Target, an AraC family ligand binding domain-containing protein from Alphaproteobacteria (possibly one domain of it): MSAIRRVRSSERVFSQIGGPPGTITVSRDVSTKESQSFGVSVGLFENCDMEWTVLYDEYMYILEGTLSLETREGTFDLEPGDGIWLPDGTWMVYRAEFARAVIVVEPVNWREIHGYE

Starting binder, a 126-residue nanobody: EVQLQASGGGLVQAGGSLRLSCAASGRTFSIYAMAWFRQAPGKEREFVTAILLFSDLKSYTDSVKGRFTISRDNAKNTVYLEMNSLKPEDTAVYYCATSLRPPVGKPSDESAYDYWGQGTQVTVSS

Here is the predicted structure of the unmutated complex.
């Protein structure tokens, strides 16, 4: 377990987790290094159109731009200040020209639990 | 609706290398994942590796980590398995498989895969 740690906006380094087409990149503020429960990232969605089924519970909060999520329950257009709850197993398509969001996932070690690296 | 053609097997000496290919045809834009399994004589079929085609997430069984590499060419609807530092224990029929469903559960579960290829024999001699 890690001590209290502030993450400065200027210190974030983003790495790609999705695309093509476009990119989805994240900077992990809270990872398995700090947490045994949930993880927190800032995500950048750029010209993306990515189909995904979450292997974790997810909450997203939009900071900037517009993110569209196609789901089996309908399509949700998210603007800055909007949030969305996506329970484990939810199928979706992420679409955006540009969006910045906070992404919270639980459990933080979902890759290990599901056998991914 | 999806047909899988596995190829590239053969006889190789221990320490050698092989590259397997699995080409998919038919309704291929519905494929979410492709995987390799193997079955040695007298043993149950076991998971080797998988790749999610949209996110490029990969999984490997422990015994092949660092030696085997899965990769994909979405334009050709083909995945490859680069096998290096081969051991006699790697001798098996290698099967490729596809999932037409979004991933739920583990990539090592055979029930995750909807279509299976015929397999290609890999034999590693001492």
């Amino acid at each position: 377990m890690s001590a209290i740690r502030r993450v400065r906006s200027s210190e974030r380094v983003f790495s790609q987790i999705g695309g093509p087409p476009g990119t989805i990149t994240v900077s992990r503020d809270v990872s398995t290094k700090e947490s045994q429960s949930f993880g927190v990232s800032v995500g950048l969605f750029e010209n993306c159109d990515m189909e995904w089924t979450v292997l974790y519970d997810e909450y997203m909060y939009i900071l900037e731009g517009t993110l569209s999520l196609e789901t089996r329950e309908g399509t949700f257009d998210l603007e800055p200040g909007d949030g969305i709850w996506l329970p484990d197993g939810t199928w979706m398509v992420y679409r955006a020209e540009f969006a910045r969001a906070v992404i919270v996932v639980e459990p933080v070690n979902w890759r290990e639990i599901h056998g991914y690296e | 609706e999806v047909q899988l053609q596995a190829s590239g097997g053969g006889l190789v000496q221990a320490g050698g290398s092989l590259r397997l290919s699995c080409a998919a045809s038919g309704r291929t834009f519905s494929i979410y994942a492709m995987a390799w399994f193997r079955q040695a004589p007298g043993k149950e079929r076991e998971f080797v590796t998988a790749i999610l085609l949209f996110s490029d997430l990969k999984s490997y069984t422990d015994s092949v980590k660092g030696r085997f590499t899965i990769s994909r060419d979405n334009a050709k609807n083909t995945v490859y398995l680069e096998m290096n530092s081969l051991k006699p224990e790697d001798t098996a029929v290698y099967y490729c498989a596809t999932s037409l469903r979004p991933p739920v559960g583990k990539p090592s579960d055979e029930s995750a895969y909807d279509y299976w290829g015929q397999g290609t024999q890999v034999t590693v001699s001492s």

The site combines the target's strand residues M50 to V54, the stretch from Q16 to P21, loop residues L55 and D88, and the tail from W110 to E117. Numbering runs sequentially along each chain, without an antibody scheme. Nothing here was measured: all structures and effects on binding are computed.

The starting binder, which is the first lead, leans on CDR2. Its L52, S55 and L57 lie against target W52, both leucines touch target Y116, and L57 reaches target W110. Binder K58 and S59 hydrogen-bond to the backbone of the target's tail. In CDR3, P102 meets target T53 and P107 meets target Y116.

The first mutant is F to K at position 54, in CDR2, and the predicted effect on binding is negligible. The phenylalanine only grazes target G19 and E51, whereas the lysine forms a salt bridge with E51. The cost of pulling water off both charges may cancel the gain. The lead is unchanged.

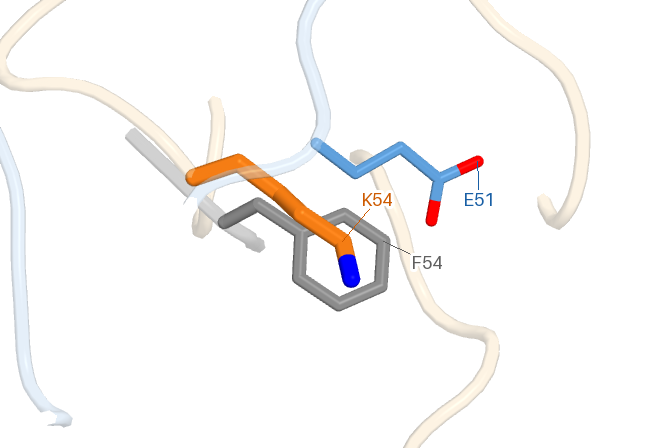
F to K at position 54 beside target E51, with the old side chain gray, the new one orange and the target's residues blue. In every panel, a dashed line is a polar contact in that particular model; some don't hold up in repeat predictions, and the text doesn't count them.

With L to F at position 52, the modelled complex weakens. The leucine sits against target W52 and Y116, and the mutant has no reliable placement on the target. A rigid ring may be hard to accommodate among the starting binder's side chains.

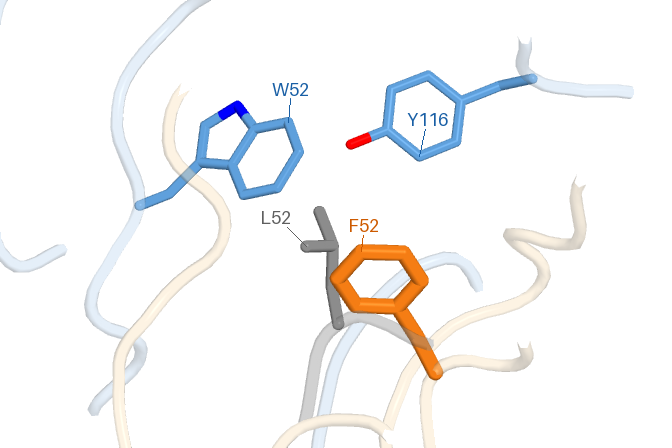
L to F at position 52, with target W52 and Y116.

Introducing Y to F at position 32, L to Y at 52 and K to E at 106 sharply lowers predicted affinity. Binder Y32, in CDR1, has no steady contact, and K106, in CDR3, only brushes target I113 and H114. Replacing L52 disturbs the most substantial contact, but the mutant's position is uncertain and the causes cannot be separated.

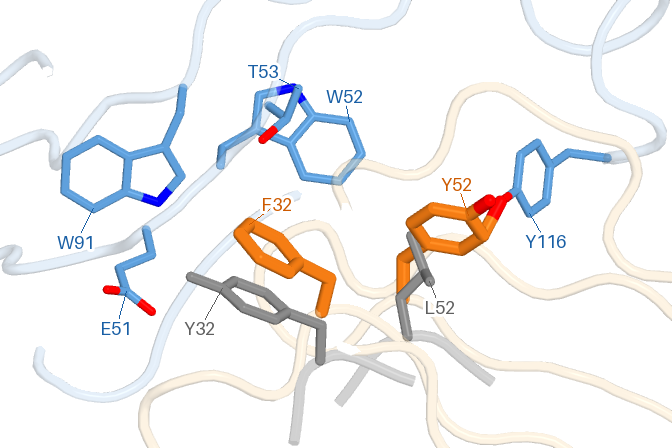
Y to F at position 32 and L to Y at 52, with target E51, W52, T53, W91 and Y116.

For F to I at position 54, G to L at 105 and P to L at 107, computed affinity is far below the current lead's. Binder F54 and G105 are marginal to the interface, while P107 rests on target Y116. No dependable complex emerges. Replacing both a glycine and a proline could reshape CDR3.

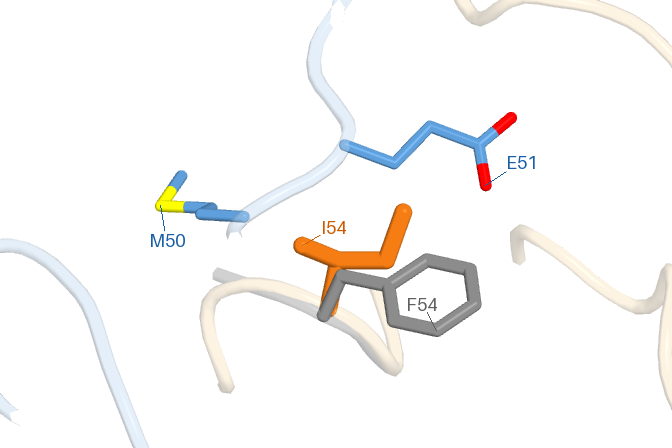
F to I at position 54, laid onto the earlier design's pose, with target M50 and E51.

Together, Y to L at position 32, S to G at 55 and S to P at 59 are expected to weaken binding. In the lead, S55 touches target W52, and S59 touches target Y116 and hydrogen-bonds to the backbone of target G115. Glycine has no side chain, and proline has neither a hydroxyl nor a backbone NH. Either change might matter, though the mutant cannot be placed with confidence.

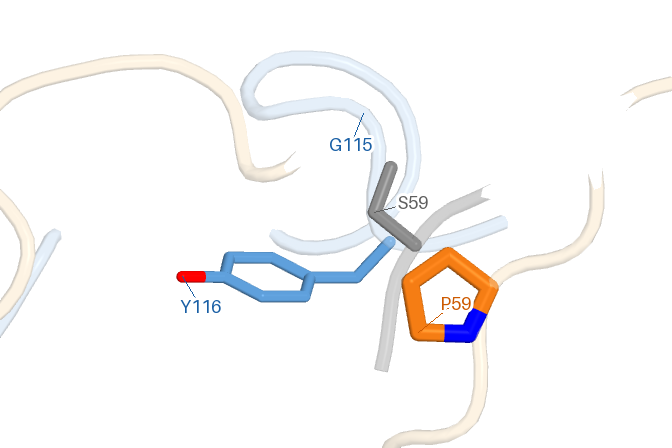
S to P at position 59, with target G115 and Y116.

The next mutant pairs S to G at position 55 with P to G at 103, and the prediction is reduced binding. It removes the serine side chain against target W52 and a proline that skims target L55 and Y116. Its binding mode is unresolved, perhaps because the glycines loosen both CDR2 and CDR3.

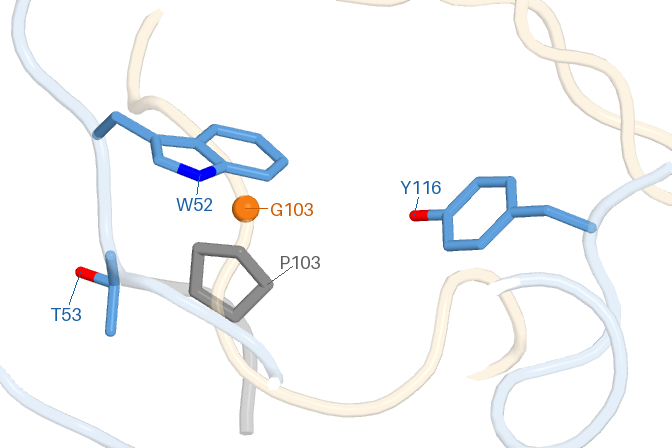
P to G at position 103, with target W52, T53 and Y116.

Owing to Y to S at position 32, the predicted complex weakens and has no clear arrangement. Binder Y32 makes no lasting contact in the lead, so the contacts do not explain this. Its ring may support the neighbouring loops.

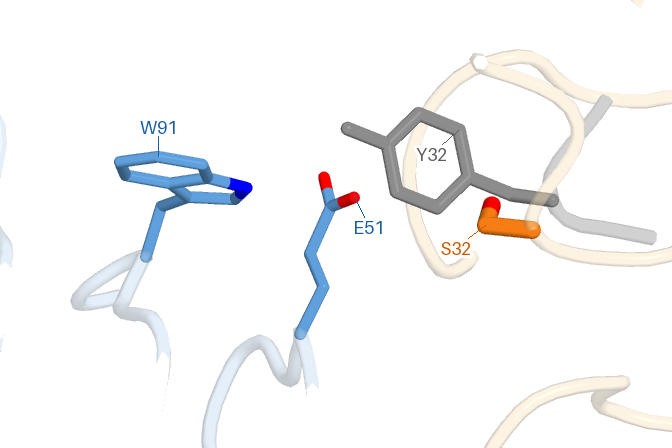
Y to S at position 32, with target E51 and W91.

Introducing L to M at position 57, K to G at 58 and K to D at 106 decreases modelled affinity, leaving the pose in doubt. Binder L57 lies among target W52, W110 and Y116, and K58 pairs backbone to backbone with target E117. Methionine changes the shape of that hydrophobic contact and glycine may loosen the pairing, but neither is tested alone.

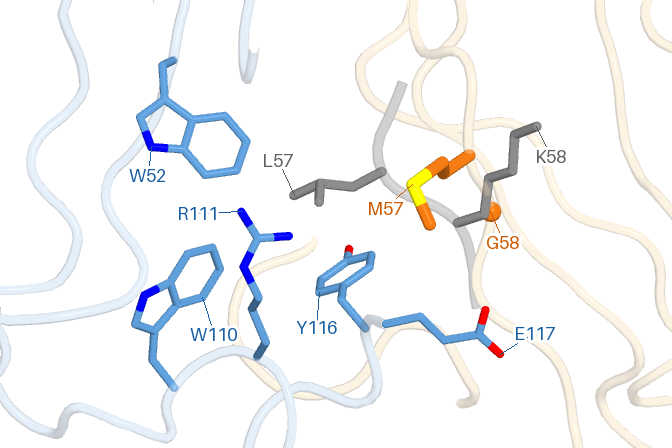
L to M at position 57 and K to G at 58, laid onto the earlier design's pose, with target W52, W110, R111, Y116 and E117.

With L to M at position 52, P to R at 102 and P to I at 107, predicted affinity is much lower than the current lead's. All the original residues touch the target, at W52, T53 or Y116, and the mutant finds no convincing fit. Losing both prolines may also make CDR3 floppier.

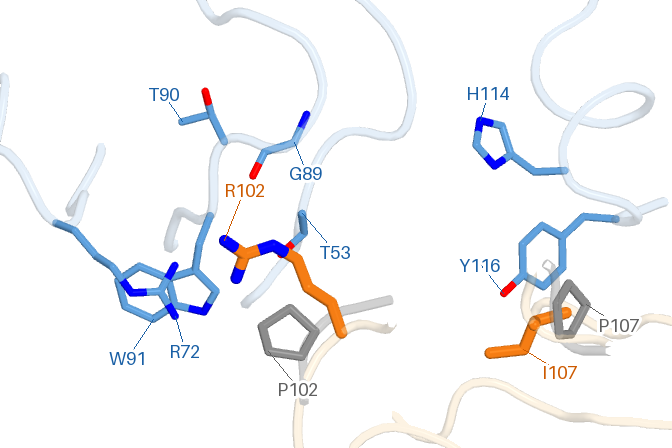
P to R at position 102 and P to I at 107, laid onto the earlier design's pose, with target T53, R72, G89, T90, W91, H114 and Y116.

Combining S to N at position 30 with P to S at 102 is expected to leave binding about the same. Position 30, in CDR1, makes no steady contact either way. Binder S102 meets target W52 where the proline met T53, so proline seems dispensable here. Neither mutation is kept.

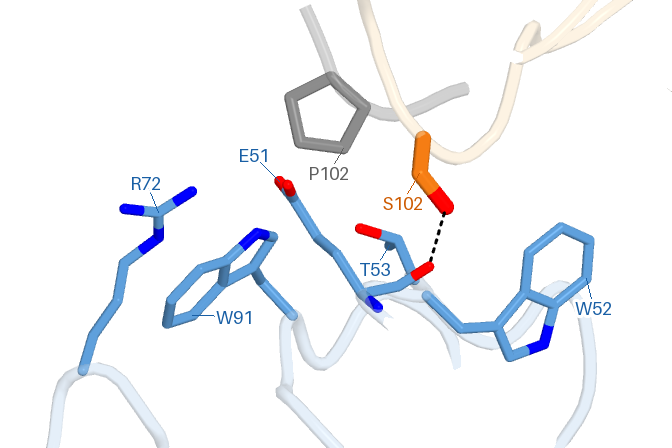
P to S at position 102, with target E51, W52, T53, R72 and W91.

For L to I at position 52 and L to V at 57, the forecast is reduced binding, with no trustworthy pose. Both leucines lie against the target's aromatic patch. Their replacements are still hydrophobic but branch next to the backbone, and valine is shorter, so shape and reach probably count.

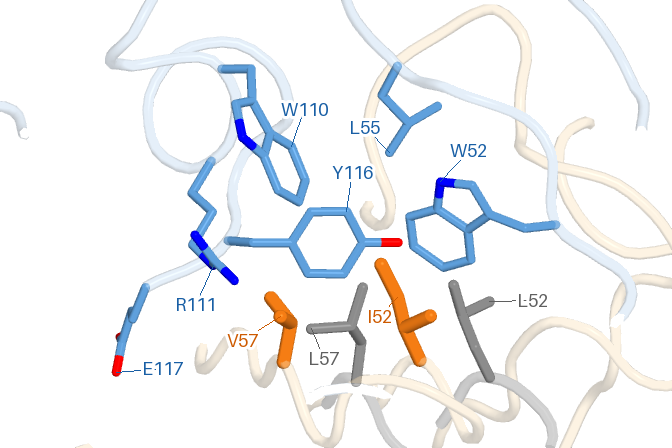
L to I at position 52 and L to V at 57, with target W52, L55, W110, R111, Y116 and E117.

With F to K at position 54 and G to D at 105, the modelled complex strengthens greatly. Binder K54 lies against target E51 and forms the salt bridge. D105 makes a backbone hydrogen bond to target H114, which the glycine scarcely reached. Binder V104 gains a backbone hydrogen bond to target Y116, and P103 takes over from P102 against target T53.

Since the lysine alone changes little, the aspartate appears to make the difference, perhaps by settling CDR3 against the target's tail. Whether it needs the lysine is untested. This mutant becomes the current lead.

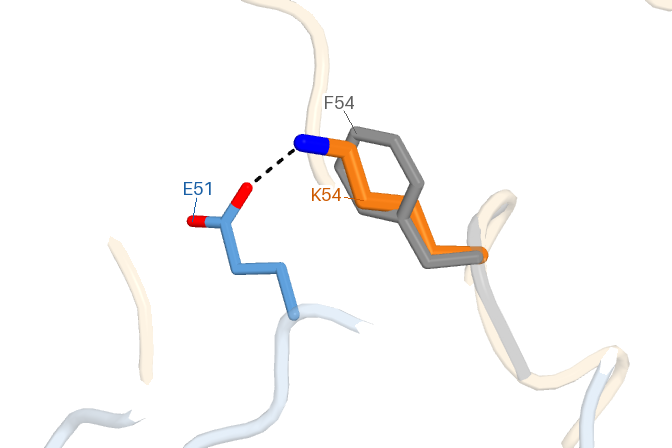
F to K at position 54, with target E51.

Introducing D to R at position 105 raises predicted affinity. The arginine keeps the backbone hydrogen bond to target H114, lies along target L55 and H114, and forms a salt bridge with target D88. Its long stem and positive tip plausibly suit a hydrophobic surface with an acid at its edge. This mutant is the new lead.

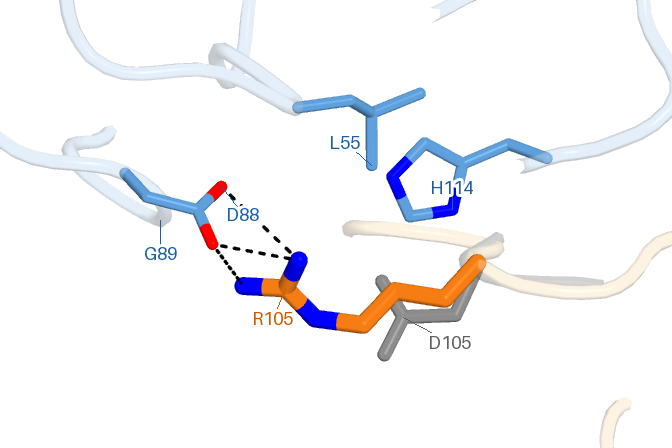
D to R at position 105, with target L55, D88, G89 and H114.

For L to F at position 57, computed affinity is far below the current lead's. The leucine nestles against target W110 and Y116, whereas the mutant cannot be docked reliably. With the methionine and valine mutants, this suggests a close match to leucine's shape.

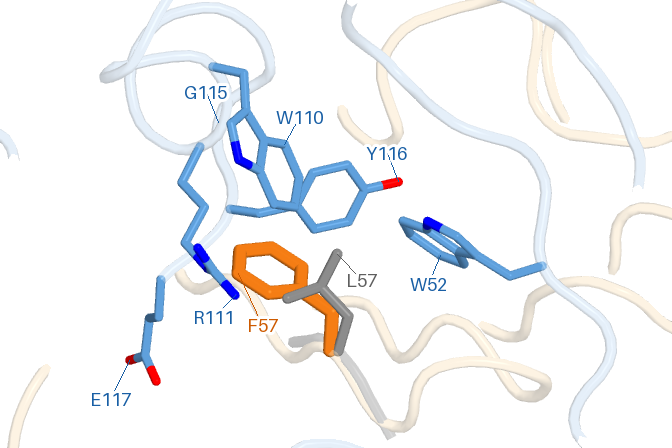
L to F at position 57, laid onto the earlier design's pose, with target W52, W110, R111, G115, Y116 and E117.

The pair L to F at position 52 and S to G at 59 is expected to weaken binding severely. Binder F52 keeps the leucine's contacts with target W52 and Y116, but G59 loses the hydrogen bond to target G115 and hardly reaches Y116. Binder S55 also leaves target W52, while D56 gains backbone pairing with target I17. The lost serine contacts are a plausible cause, though the phenylalanine may contribute.

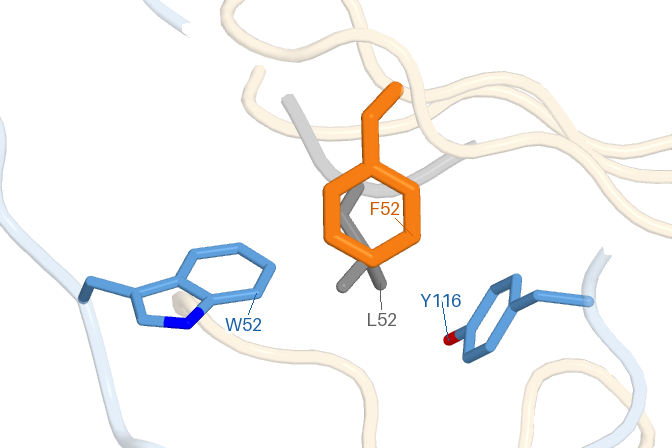
L to F at position 52, with target W52 and Y116.

Another mutant combines L to F at position 52, D to F at 56 and K to T at 58, and the predicted call is reduced binding. Binder F52 again touches target W52 and Y116. F56 covers target Q16, I17 and G18, where the aspartate had no steady partner. T58 preserves the backbone pairing with target E117, and framework K65 gains a salt bridge to that residue. These contacts do not account for the decline.

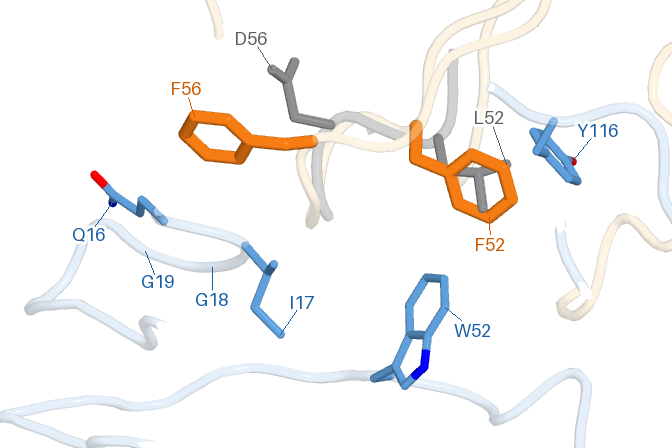
L to F at position 52 and D to F at 56, with target Q16, I17, G18, G19, W52 and Y116.

Owing to R to L at position 105, the predicted complex weakens markedly. Leucine keeps none of the arginine's contacts with target L55, D88 and H114. Binder V104 loses its hydrogen bond to target Y116, and Y60 leaves target E117. New links from binder Y32 to target E51 and binder K65 to target E117 do not compensate. Since both aspartate and arginine support the backbone bond to H114, this position seems to prefer a polar side chain.

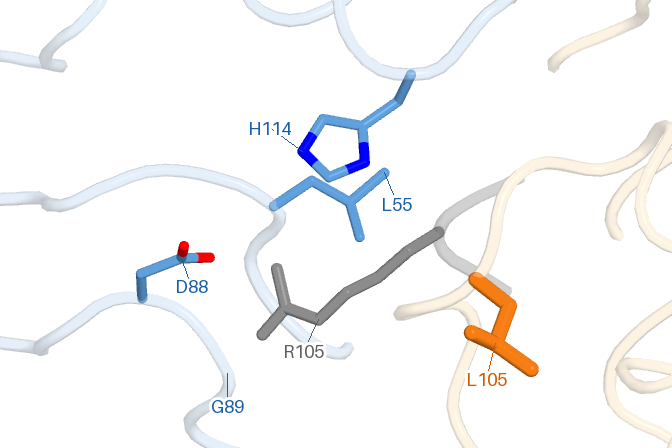
R to L at position 105, with target L55, D88, G89 and H114.

Introducing L to F at position 52, D to F at 56 and P to I at 103 increases modelled affinity. Where the proline touched target T53 and L55, I103 also reaches W52, W110 and Y116. Binder F52 now meets only target Y116, and F56 covers target Q16 to G18. Binder K54 trades its salt bridge with target E51 for backbone pairing with target G19, while binder Y32 and P102 engage E51. Binder S59 no longer lies against target Y116.

Isoleucine filling the hydrophobic patch is a likely explanation, since the same phenylalanines fare worse alongside T58 and P103. That comparison changes two positions, however, so the credit stays with the combination, which becomes the lead.

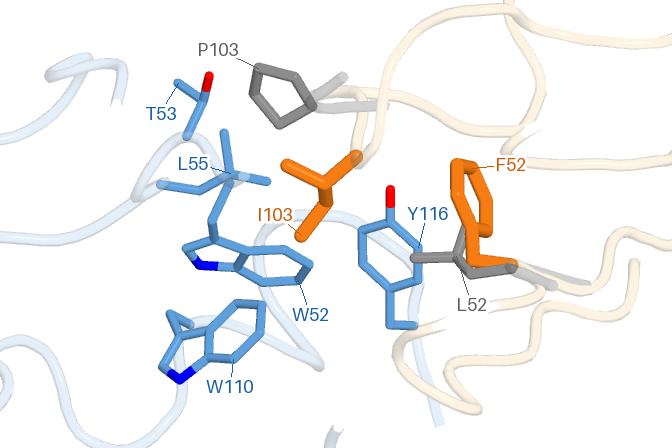
P to I at position 103 and L to F at 52, with the old binder laid onto the new pose and target W52, T53, L55, W110 and Y116.

The best design overall carries F52, K54, F56, I103 and R105. It is predicted to bind far better than the start, with a confidently modelled interface.

Its sequence: EVQLQASGGGLVQAGGSLRLSCAASGRTFSIYAMAWFRQAPGKEREFVTAIFLKSFLKSYTDSVKGRFTISRDNAKNTVYLEMNSLKPEDTAVYYCATSLRPIVRKPSDESAYDYWGQGTQVTVSS

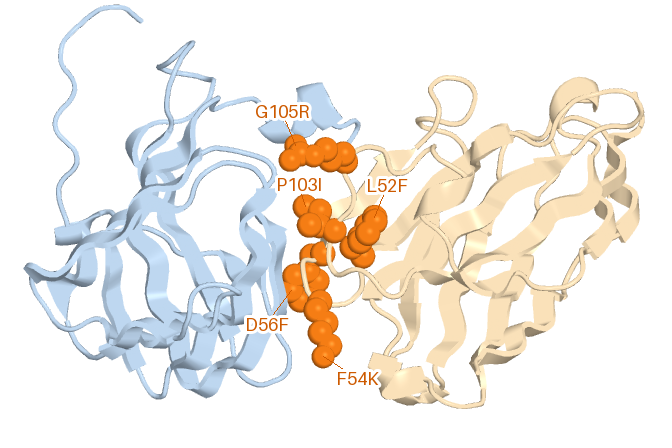
The whole final complex, target pale blue and binder pale orange, with side chains that differ from the start as orange spheres.

The predictions favor a binder that fills the target's W52, W110 and Y116 patch with well-fitting hydrophobic side chains: leucine at binder position 57 and, in the best combination, isoleucine at 103. They favor arginine at 105, spanning target L55 and H114 to reach D88. The target's tail is held by hydrogen bonds from binder K58, S59, V104 and R105, all involving backbone atoms. Phenylalanines at 52 and 56 come out ahead only in company with I103, and lysine at 54 need not keep its salt bridge.

The predictions argue against phenylalanine at binder position 57, leucine at 105, serine at 32 and an unaccompanied phenylalanine at 52. Replacing binder S55, S59 or P107 also looks risky, although those mutations occur only in combinations.